Student: The target is the core-binding (CB) domain-containing protein from Rhodospirillales, possibly just one domain of it: MLKNFENWLLEQNYSASTSADYSGRIERLCRNEQFTLSHLVENITSILPQYETTGEKSSYGKRSHTSVRQALRHFKMFLASEKLA

The starting binder is this nanobody: QVQLVESGGGLVQAGDSLRVSCAGSGFTTSPSAMGWFRQAPGKEREFVASILFVGFTFYADSVRGRFTISRDNAESMMYLQMNSLKPEDTAVYYCAARTRFSDGSRREENYDYWGQGTQVTVSS

A model of the two together, with the target as the first chain:
């Protein structure tokens, strides 16, 4: 799944380093928030807003400059464009 | 026009296994999610199992470990393998599908296409 997302980002003309960074942020989010990738996929439209600037988890990754909102936005676009969920 | 047709229902005894199938036709794009719901007499229709196009599966607590959902995207088929059947599994089983991107696969309002149902009866 996340390798397919990374490859999709390359097809959208993102660099290899940006594509790997976005994919890695999704993987770390699932680990840190203790939910599965399948849970994220199932609930992407309710999870993503929590991490937006007005969301209840907007501070996630702020201190380490590793916020997840752009990676989540692109992951949602990937799922929608490929009709994966 | 999209059609979903269930088959494989019947009368079995407690502890038996049964496999129900859902044949889909008329889809212009592969369903993003497919699912099984069931309705017992006098009860609301309830979620049983679902499967996303990506292959992730979800189960109601009452069937987890006994039922297995699968799909064959090339043949537009979905299956529910039901093992260790109990009288409380007695219901009409409906298959459902959606072709749009949506959140959640456990809620019946997230499905646009429905079959007519197949009766499963489990006697003690």
């Amino acid at each position: 799944m996340l390798k397919n997302f990374e490859n999709w980002l390359l097809e959208q003309n993102y660099s290899a380093s940006t594509s790997a960074d976005y994919s890695g942020r999704i993987e770390r989010l699932c680990r840190n928030e203790q939910f599965t990738l399948s849970h994220l996929v199932e609930n992407i439209t309710s999870i993503l807003p929590q991490y937006e600037t007005t969301g209840e988890k907007s501070s996630y990754g702020k201190r380490s400059h590793t916020s997840v909102r752009q990676a989540l936005r692109h992951f949602k676009m990937f799922l929608a464009s490929e009709k994966l969920a | 026009q999209v059609q979903l047709v269930e088959s494989g229902g019947g009368l079995v005894q407690a502890g038996d296994s049964l496999r129900v199938s859902c044949a889909g036709s008329g889809f212009t794009t592969s369903p993003s999610a497919m699912g099984w719901f069931r309705q017992a007499p006098g009860k609301e229709r309830e979620f049983v199992a679902s499967i996303l196009f990506v292959g992730f599966t979800f189960y109601a607590d009452s069937v987890r470990g006994r039922f297995t959902i699968s799909r064959d995207n090339a043949e537009s088929m979905m299956y529910l393998q039901m093992n260790s059947l109990k009288p409380e599994d007695t219901a009409v089983y409906y298959c459902a599908a959606r072709t749009r991107f949506s959140d959640g696969s456990r809620r019946e309002e997230n499905y646009d296409y429905w079959g007519q149902g197949t009766q499963v009866t489990v006697s003690s």

Where do they meet?

Tutor: Mainly along two helical stretches of the target, L37 to S46 and F75 to A80, plus its chain ends. The binder's CDR2 supplies hydrophobic side chains, while CDR3 adds F101 and several hydrogen bonds. Numbering is sequential along each chain, not by an antibody scheme. Every structure and binding effect here is computed rather than measured.

Student: What does S32->T do in the binder's CDR1?

Tutor: It is predicted to bind far worse. S32 only grazes target K83, L84 and A85, and the mutant has no reliable pose. Such faint contacts do not explain why an added methyl costs so much.

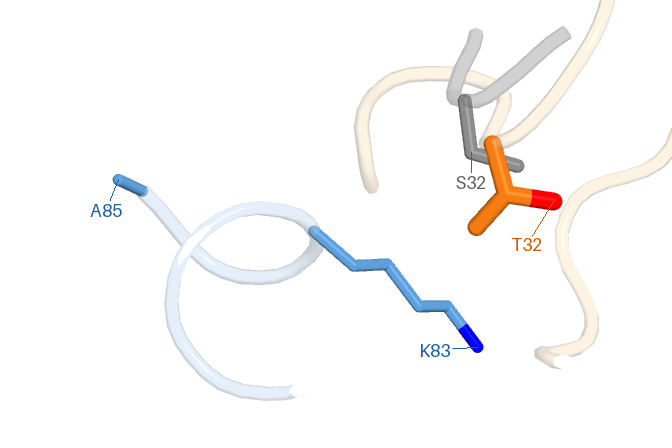
S32->T beside target K83 and A85, with the old side chain gray, the new one orange and target residues blue. Here and below, any dashes link polar atoms that lie close in one sampled model; some don't hold up in repeat predictions, and the text doesn't count them.

Student: And F101->Y with D103->S, in CDR3?

Tutor: A large predicted loss. Binder F101 rests against target I44, K76, L79, A80 and A85, while D103 hydrogen-bonds to the target backbone from N43 to T45. The mutant cannot be placed with confidence. Either burying a hydroxyl or removing the carboxylate could be responsible.

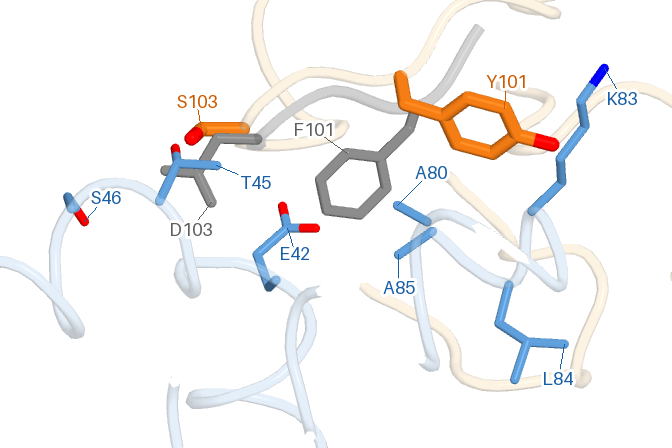
F101->Y and D103->S, overlaid on the earlier pose, near target E42, T45, S46 and A80.

Student: What about D103->L alone?

Tutor: That is far inferior by the score, with no dependable pose. Leucine is roughly aspartate's size, but its side chain cannot hydrogen-bond to target T45 or the nearby backbone. This spot seems to need a polar acceptor.

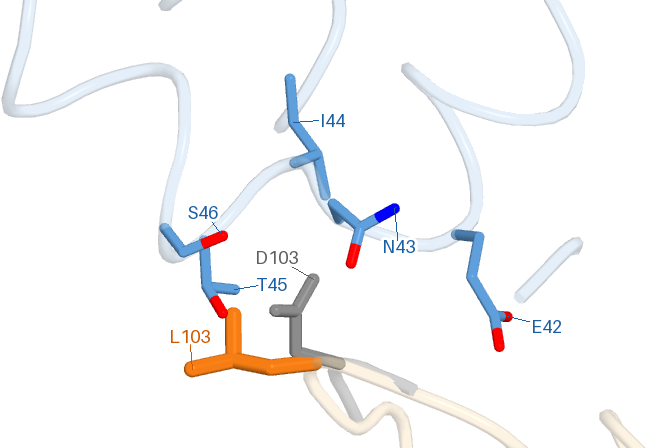
D103->L, overlaid on the earlier pose, beside target E42 through S46.

Student: In CDR2, how does F56->H fare?

Tutor: It is predicted to bind much worse. Binder F56 lies against target L37, S38 and V41, and with histidine no clear binding mode emerges. The smaller, more polar ring probably suits this greasy patch poorly.

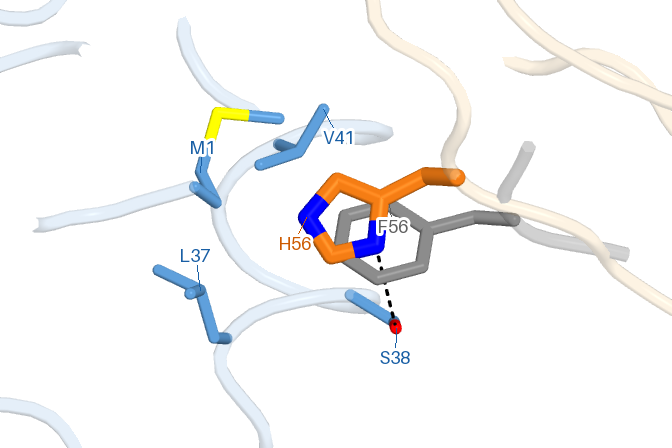
F56->H with target M1, L37, S38 and V41.

Student: And L52->N with V54->Y, in the same loop?

Tutor: The pair brings a large predicted loss and leaves the pose uncertain. Binder L52 only brushes the target, whereas V54 packs against target M1 and L84 and shares a backbone hydrogen bond with L84. Polarity at 52 or bulk at 54 might be the cause.

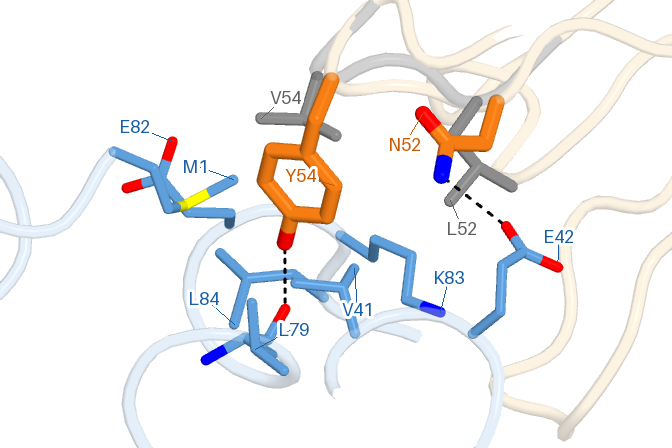
L52->N and V54->Y among target M1, V41, E42 and L84.

Student: What happens with F101->S?

Tutor: Predicted binding is far worse, with no trustworthy placement. Serine cannot fill the space the ring occupies among target I44, K76, L79 and A80, which suggests that binder F101 is a hydrophobic anchor.

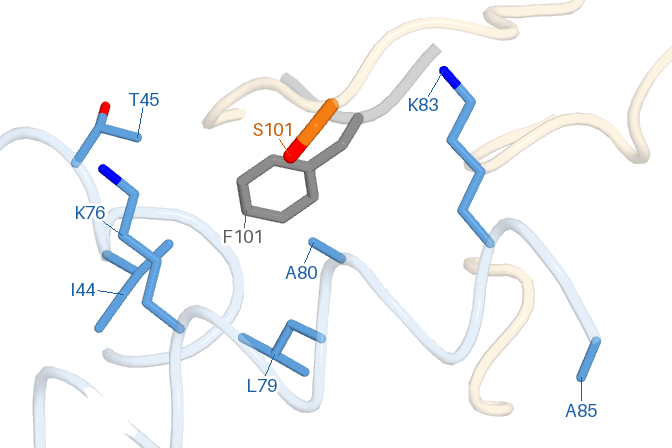
F101->S facing target I44, K76, L79 and A80.

Student: And F58->G in CDR2?

Tutor: It is far inferior by the score. Binder F58 covers target S38 and E42, and the mutant has no settled pose. Glycine removes that packing surface and may also loosen the backbone.

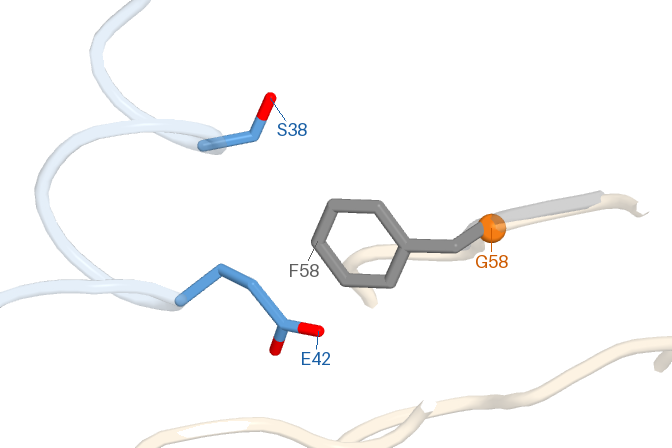
F58->G, overlaid on the earlier pose, by target S38 and E42.

Student: What does S102->L do in CDR3?

Tutor: It is predicted to bind better, and becomes the best design so far. S102 has a backbone hydrogen bond to target A85, while L102 makes no lasting contact, and the pose shifts. Binder V54 leaves target M1 and L84, and binder T29 loses its bond to K83. In exchange, binder V54 and F56 reach target L79, and D103 packs against target E42. The gain plausibly comes from this reseating onto the helices.

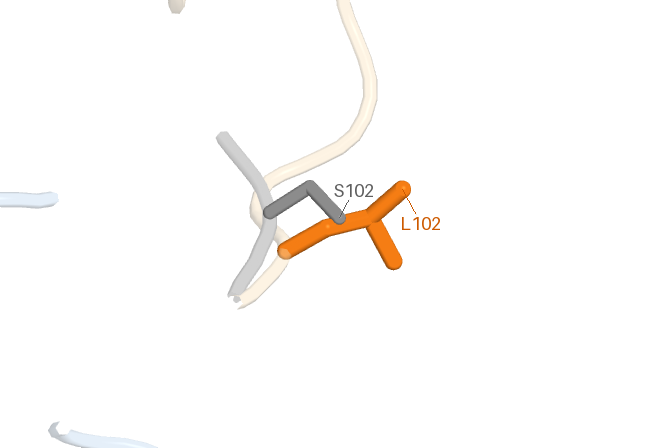
S102->L, with no target residue near enough to draw.

Student: With L102 kept, what about S30->I in CDR1?

Tutor: That is a predicted loss. S30 has no stable contact, whereas I30 packs against target K83 and bonds to it through the backbone. Binder T29 and S32 also engage K83, but V54 and F56 lose target L79, and F101 loses target T45. Gripping the target's tail apparently does not repay lost helix packing.

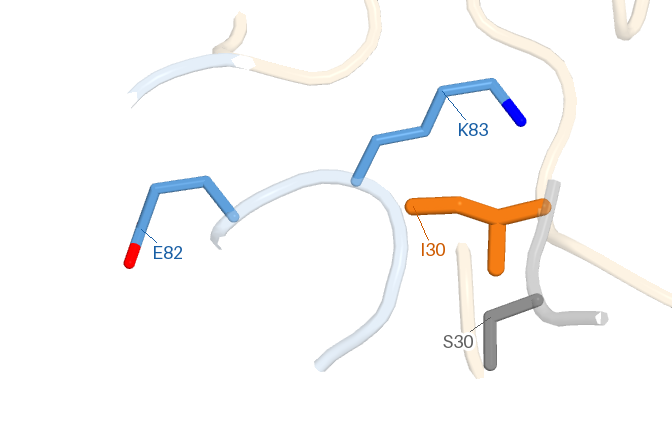
S30->I next to target E82 and K83.

Student: And S30->K together with F58->Y?

Tutor: This mutant is predicted to bind far worse. K30 forms hydrogen bonds with target E82 and K83. Y58 adds one to the backbone of target S38 but lacks the contact F58 now has with V41. Binder F56, F101 and D103 lose packing against target L79, A80 and E42, respectively. Again new hydrogen bonds seem a poor trade for packing, though neither edit can be blamed alone.

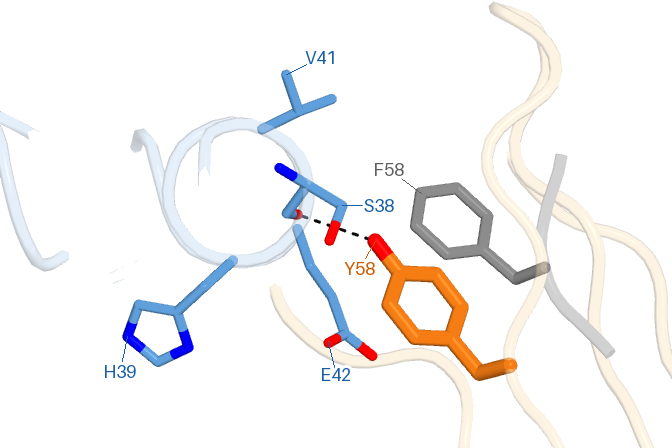
F58->Y with target S38, H39, V41 and E42.

Student: How does L52->Y fare?

Tutor: It gives a predicted gain and joins L102 in the best design so far. L52 merely skims target V41, while Y52 packs against V41 and E42 and hydrogen-bonds to E42. The longer side chain appears to bridge a gap, its hydroxyl suiting the carboxylate, with no contacts lost elsewhere.

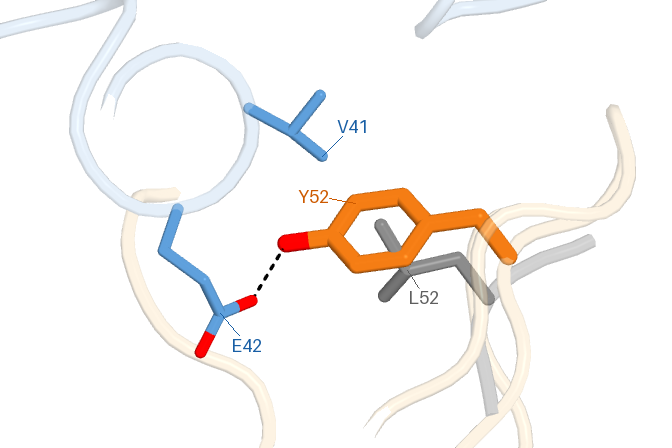
L52->Y beside target V41 and E42.

Student: What about Y52->D with G104->L?

Tutor: A large predicted loss, with no reliable pose. Aspartate replaces the ring with a negative charge near target E42. Binder G104, in CDR3, bonds backbone to backbone with E42, a close approach that leucine might obstruct. The two effects cannot be separated here.

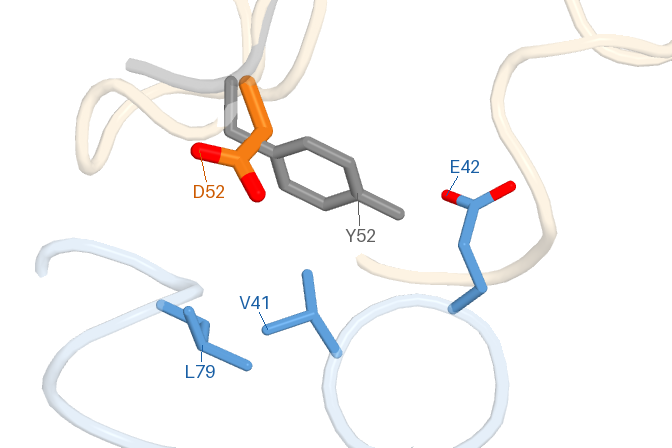
Y52->D, overlaid on the earlier pose, near target V41, E42 and L79.

Student: And S32->T with L102->T?

Tutor: The pair is superior by the score, so both enter the best design so far. Neither old residue holds a steady contact; now T32 packs against target A80 and T102 lightly touches target T45. S32->T alone is a large predicted loss in the starting design, so perhaps the shifted pose gives its methyl a place to sit. Still, neither edit can take sole credit.

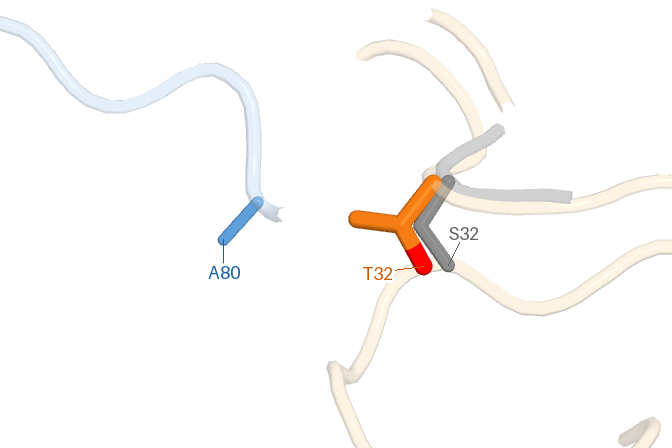
S32->T beside target A80.

Student: From there, what do Y52->D and F58->T do?

Tutor: Together they are predicted to bind much worse, and the binder's position becomes unclear. Both rings lie against target V41 and E42, with F58 also covering S38. Two short polar side chains probably leave that helix face uncovered.

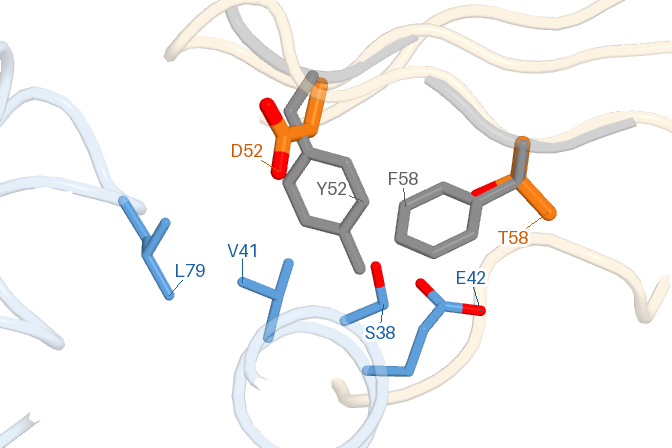
Y52->D and F58->T, overlaid on the earlier pose, by target S38, V41, E42 and L79.

Student: And Y52->D by itself?

Tutor: It too is far inferior by the score, with no convincing pose, so this edit suffices for a large loss. The packing and hydrogen bond of Y52 go, but leucine is tolerated here with hardly any contact. That points to repulsion from target E42, or the cost of burying a charge.

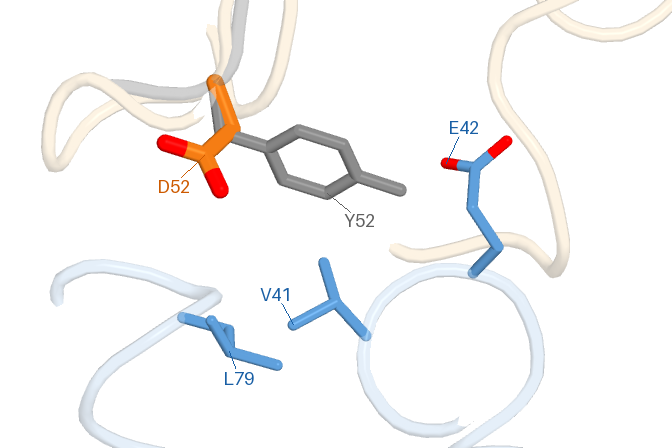
Y52->D alone, overlaid on the earlier pose, with target V41, E42 and L79.

Student: What happens with F56->W?

Tutor: Predicted binding is far worse. Binder F56 now nestles among target M1, L37, V41, F75 and L79, and the mutant finds no dependable fit. Tryptophan is probably too large, just as histidine is probably too polar.

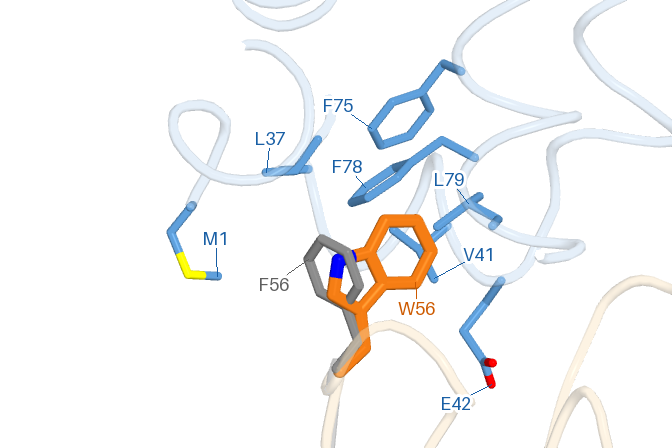
F56->W, overlaid on the earlier pose, among target M1, L37, V41, F75 and L79.

Student: And Y52->P with S105->G?

Tutor: That is a large predicted loss, leaving the pose unresolved. Binder Y52 and the CDR3 residue S105 both hydrogen-bond to target E42, and both hydroxyls disappear. Proline could also distort CDR2, so the cause is uncertain.

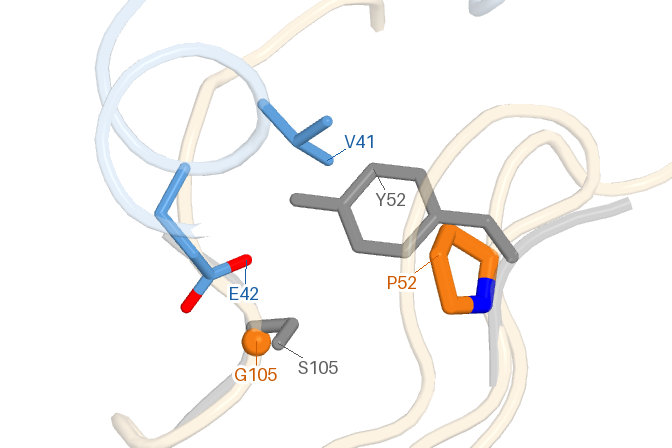
Y52->P and S105->G, overlaid on the earlier pose, near target V41 and E42.

Student: How about V54->F?

Tutor: It is predicted to bind worse. V54 sits against target F78 and L79; F54 keeps F78 and reaches W8 and S81, but loses L79. Compact valine seems to fit this hydrophobic surface more closely.

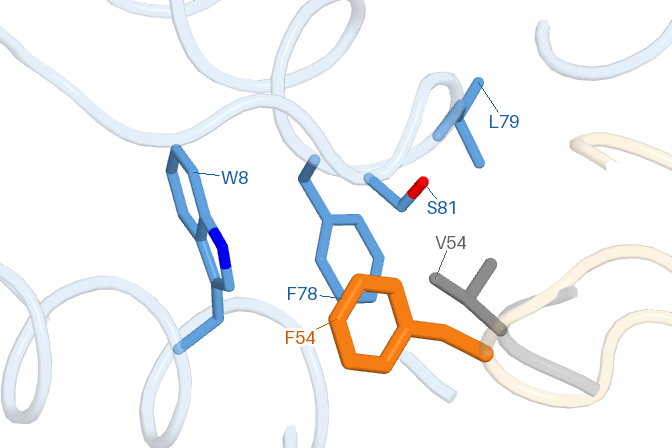
V54->F with target W8, F78, L79 and S81.

Student: And R106->Y in CDR3?

Tutor: Predicted binding is about the same, so R106 stays. Either side chain only grazes target E42, suggesting that this position contributes little.

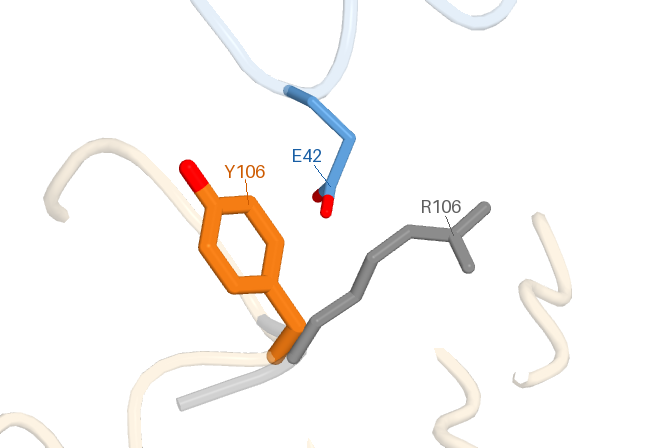
R106->Y near target E42.

Student: Which design is best overall?

Tutor: The one carrying S32->T, L52->Y and S102->T, the last reached by way of leucine. It is predicted to bind far better than the start, with a confidently modelled interface: QVQLVESGGGLVQAGDSLRVSCAGSGFTTSPTAMGWFRQAPGKEREFVASIYFVGFTFYADSVRGRFTISRDNAESMMYLQMNSLKPEDTAVYYCAARTRFTDGSRREENYDYWGQGTQVTVSS

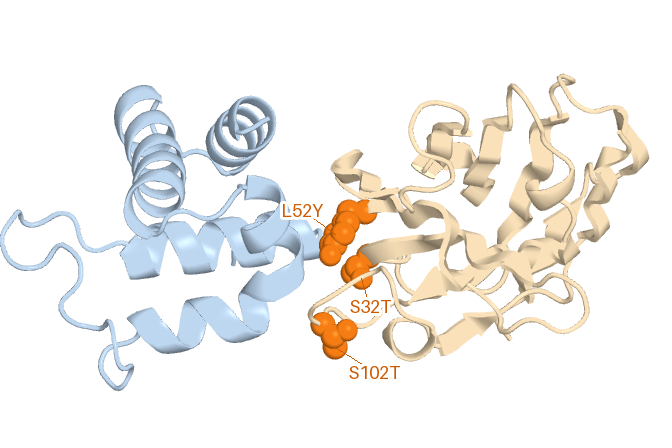
The final complex, with the target pale blue, the binder pale orange and side chains that differ from the start as orange spheres.

Student: So what does this target want from a binder?

Tutor: The predictions favor snug hydrophobic packing across its helices. On the binder, that means phenylalanine at 56 and 101 and compact valine at 54, all meeting target L79, with F58 over target S38, V41 and E42.

They also favor specific polar partners. Binder D103 hydrogen-bonds to the target backbone from I44 to S46, while Y52, S105 and the backbone of G104 hold target E42. Threonines at binder 32 and 102 are favored as a pair in the shifted pose.

The predictions argue against a negative charge at binder 52, a hydrophobic replacement for D103, shrinking the anchoring rings, enlarging 54 or 56, and gaining contacts with target K83 at the expense of packing on the helices.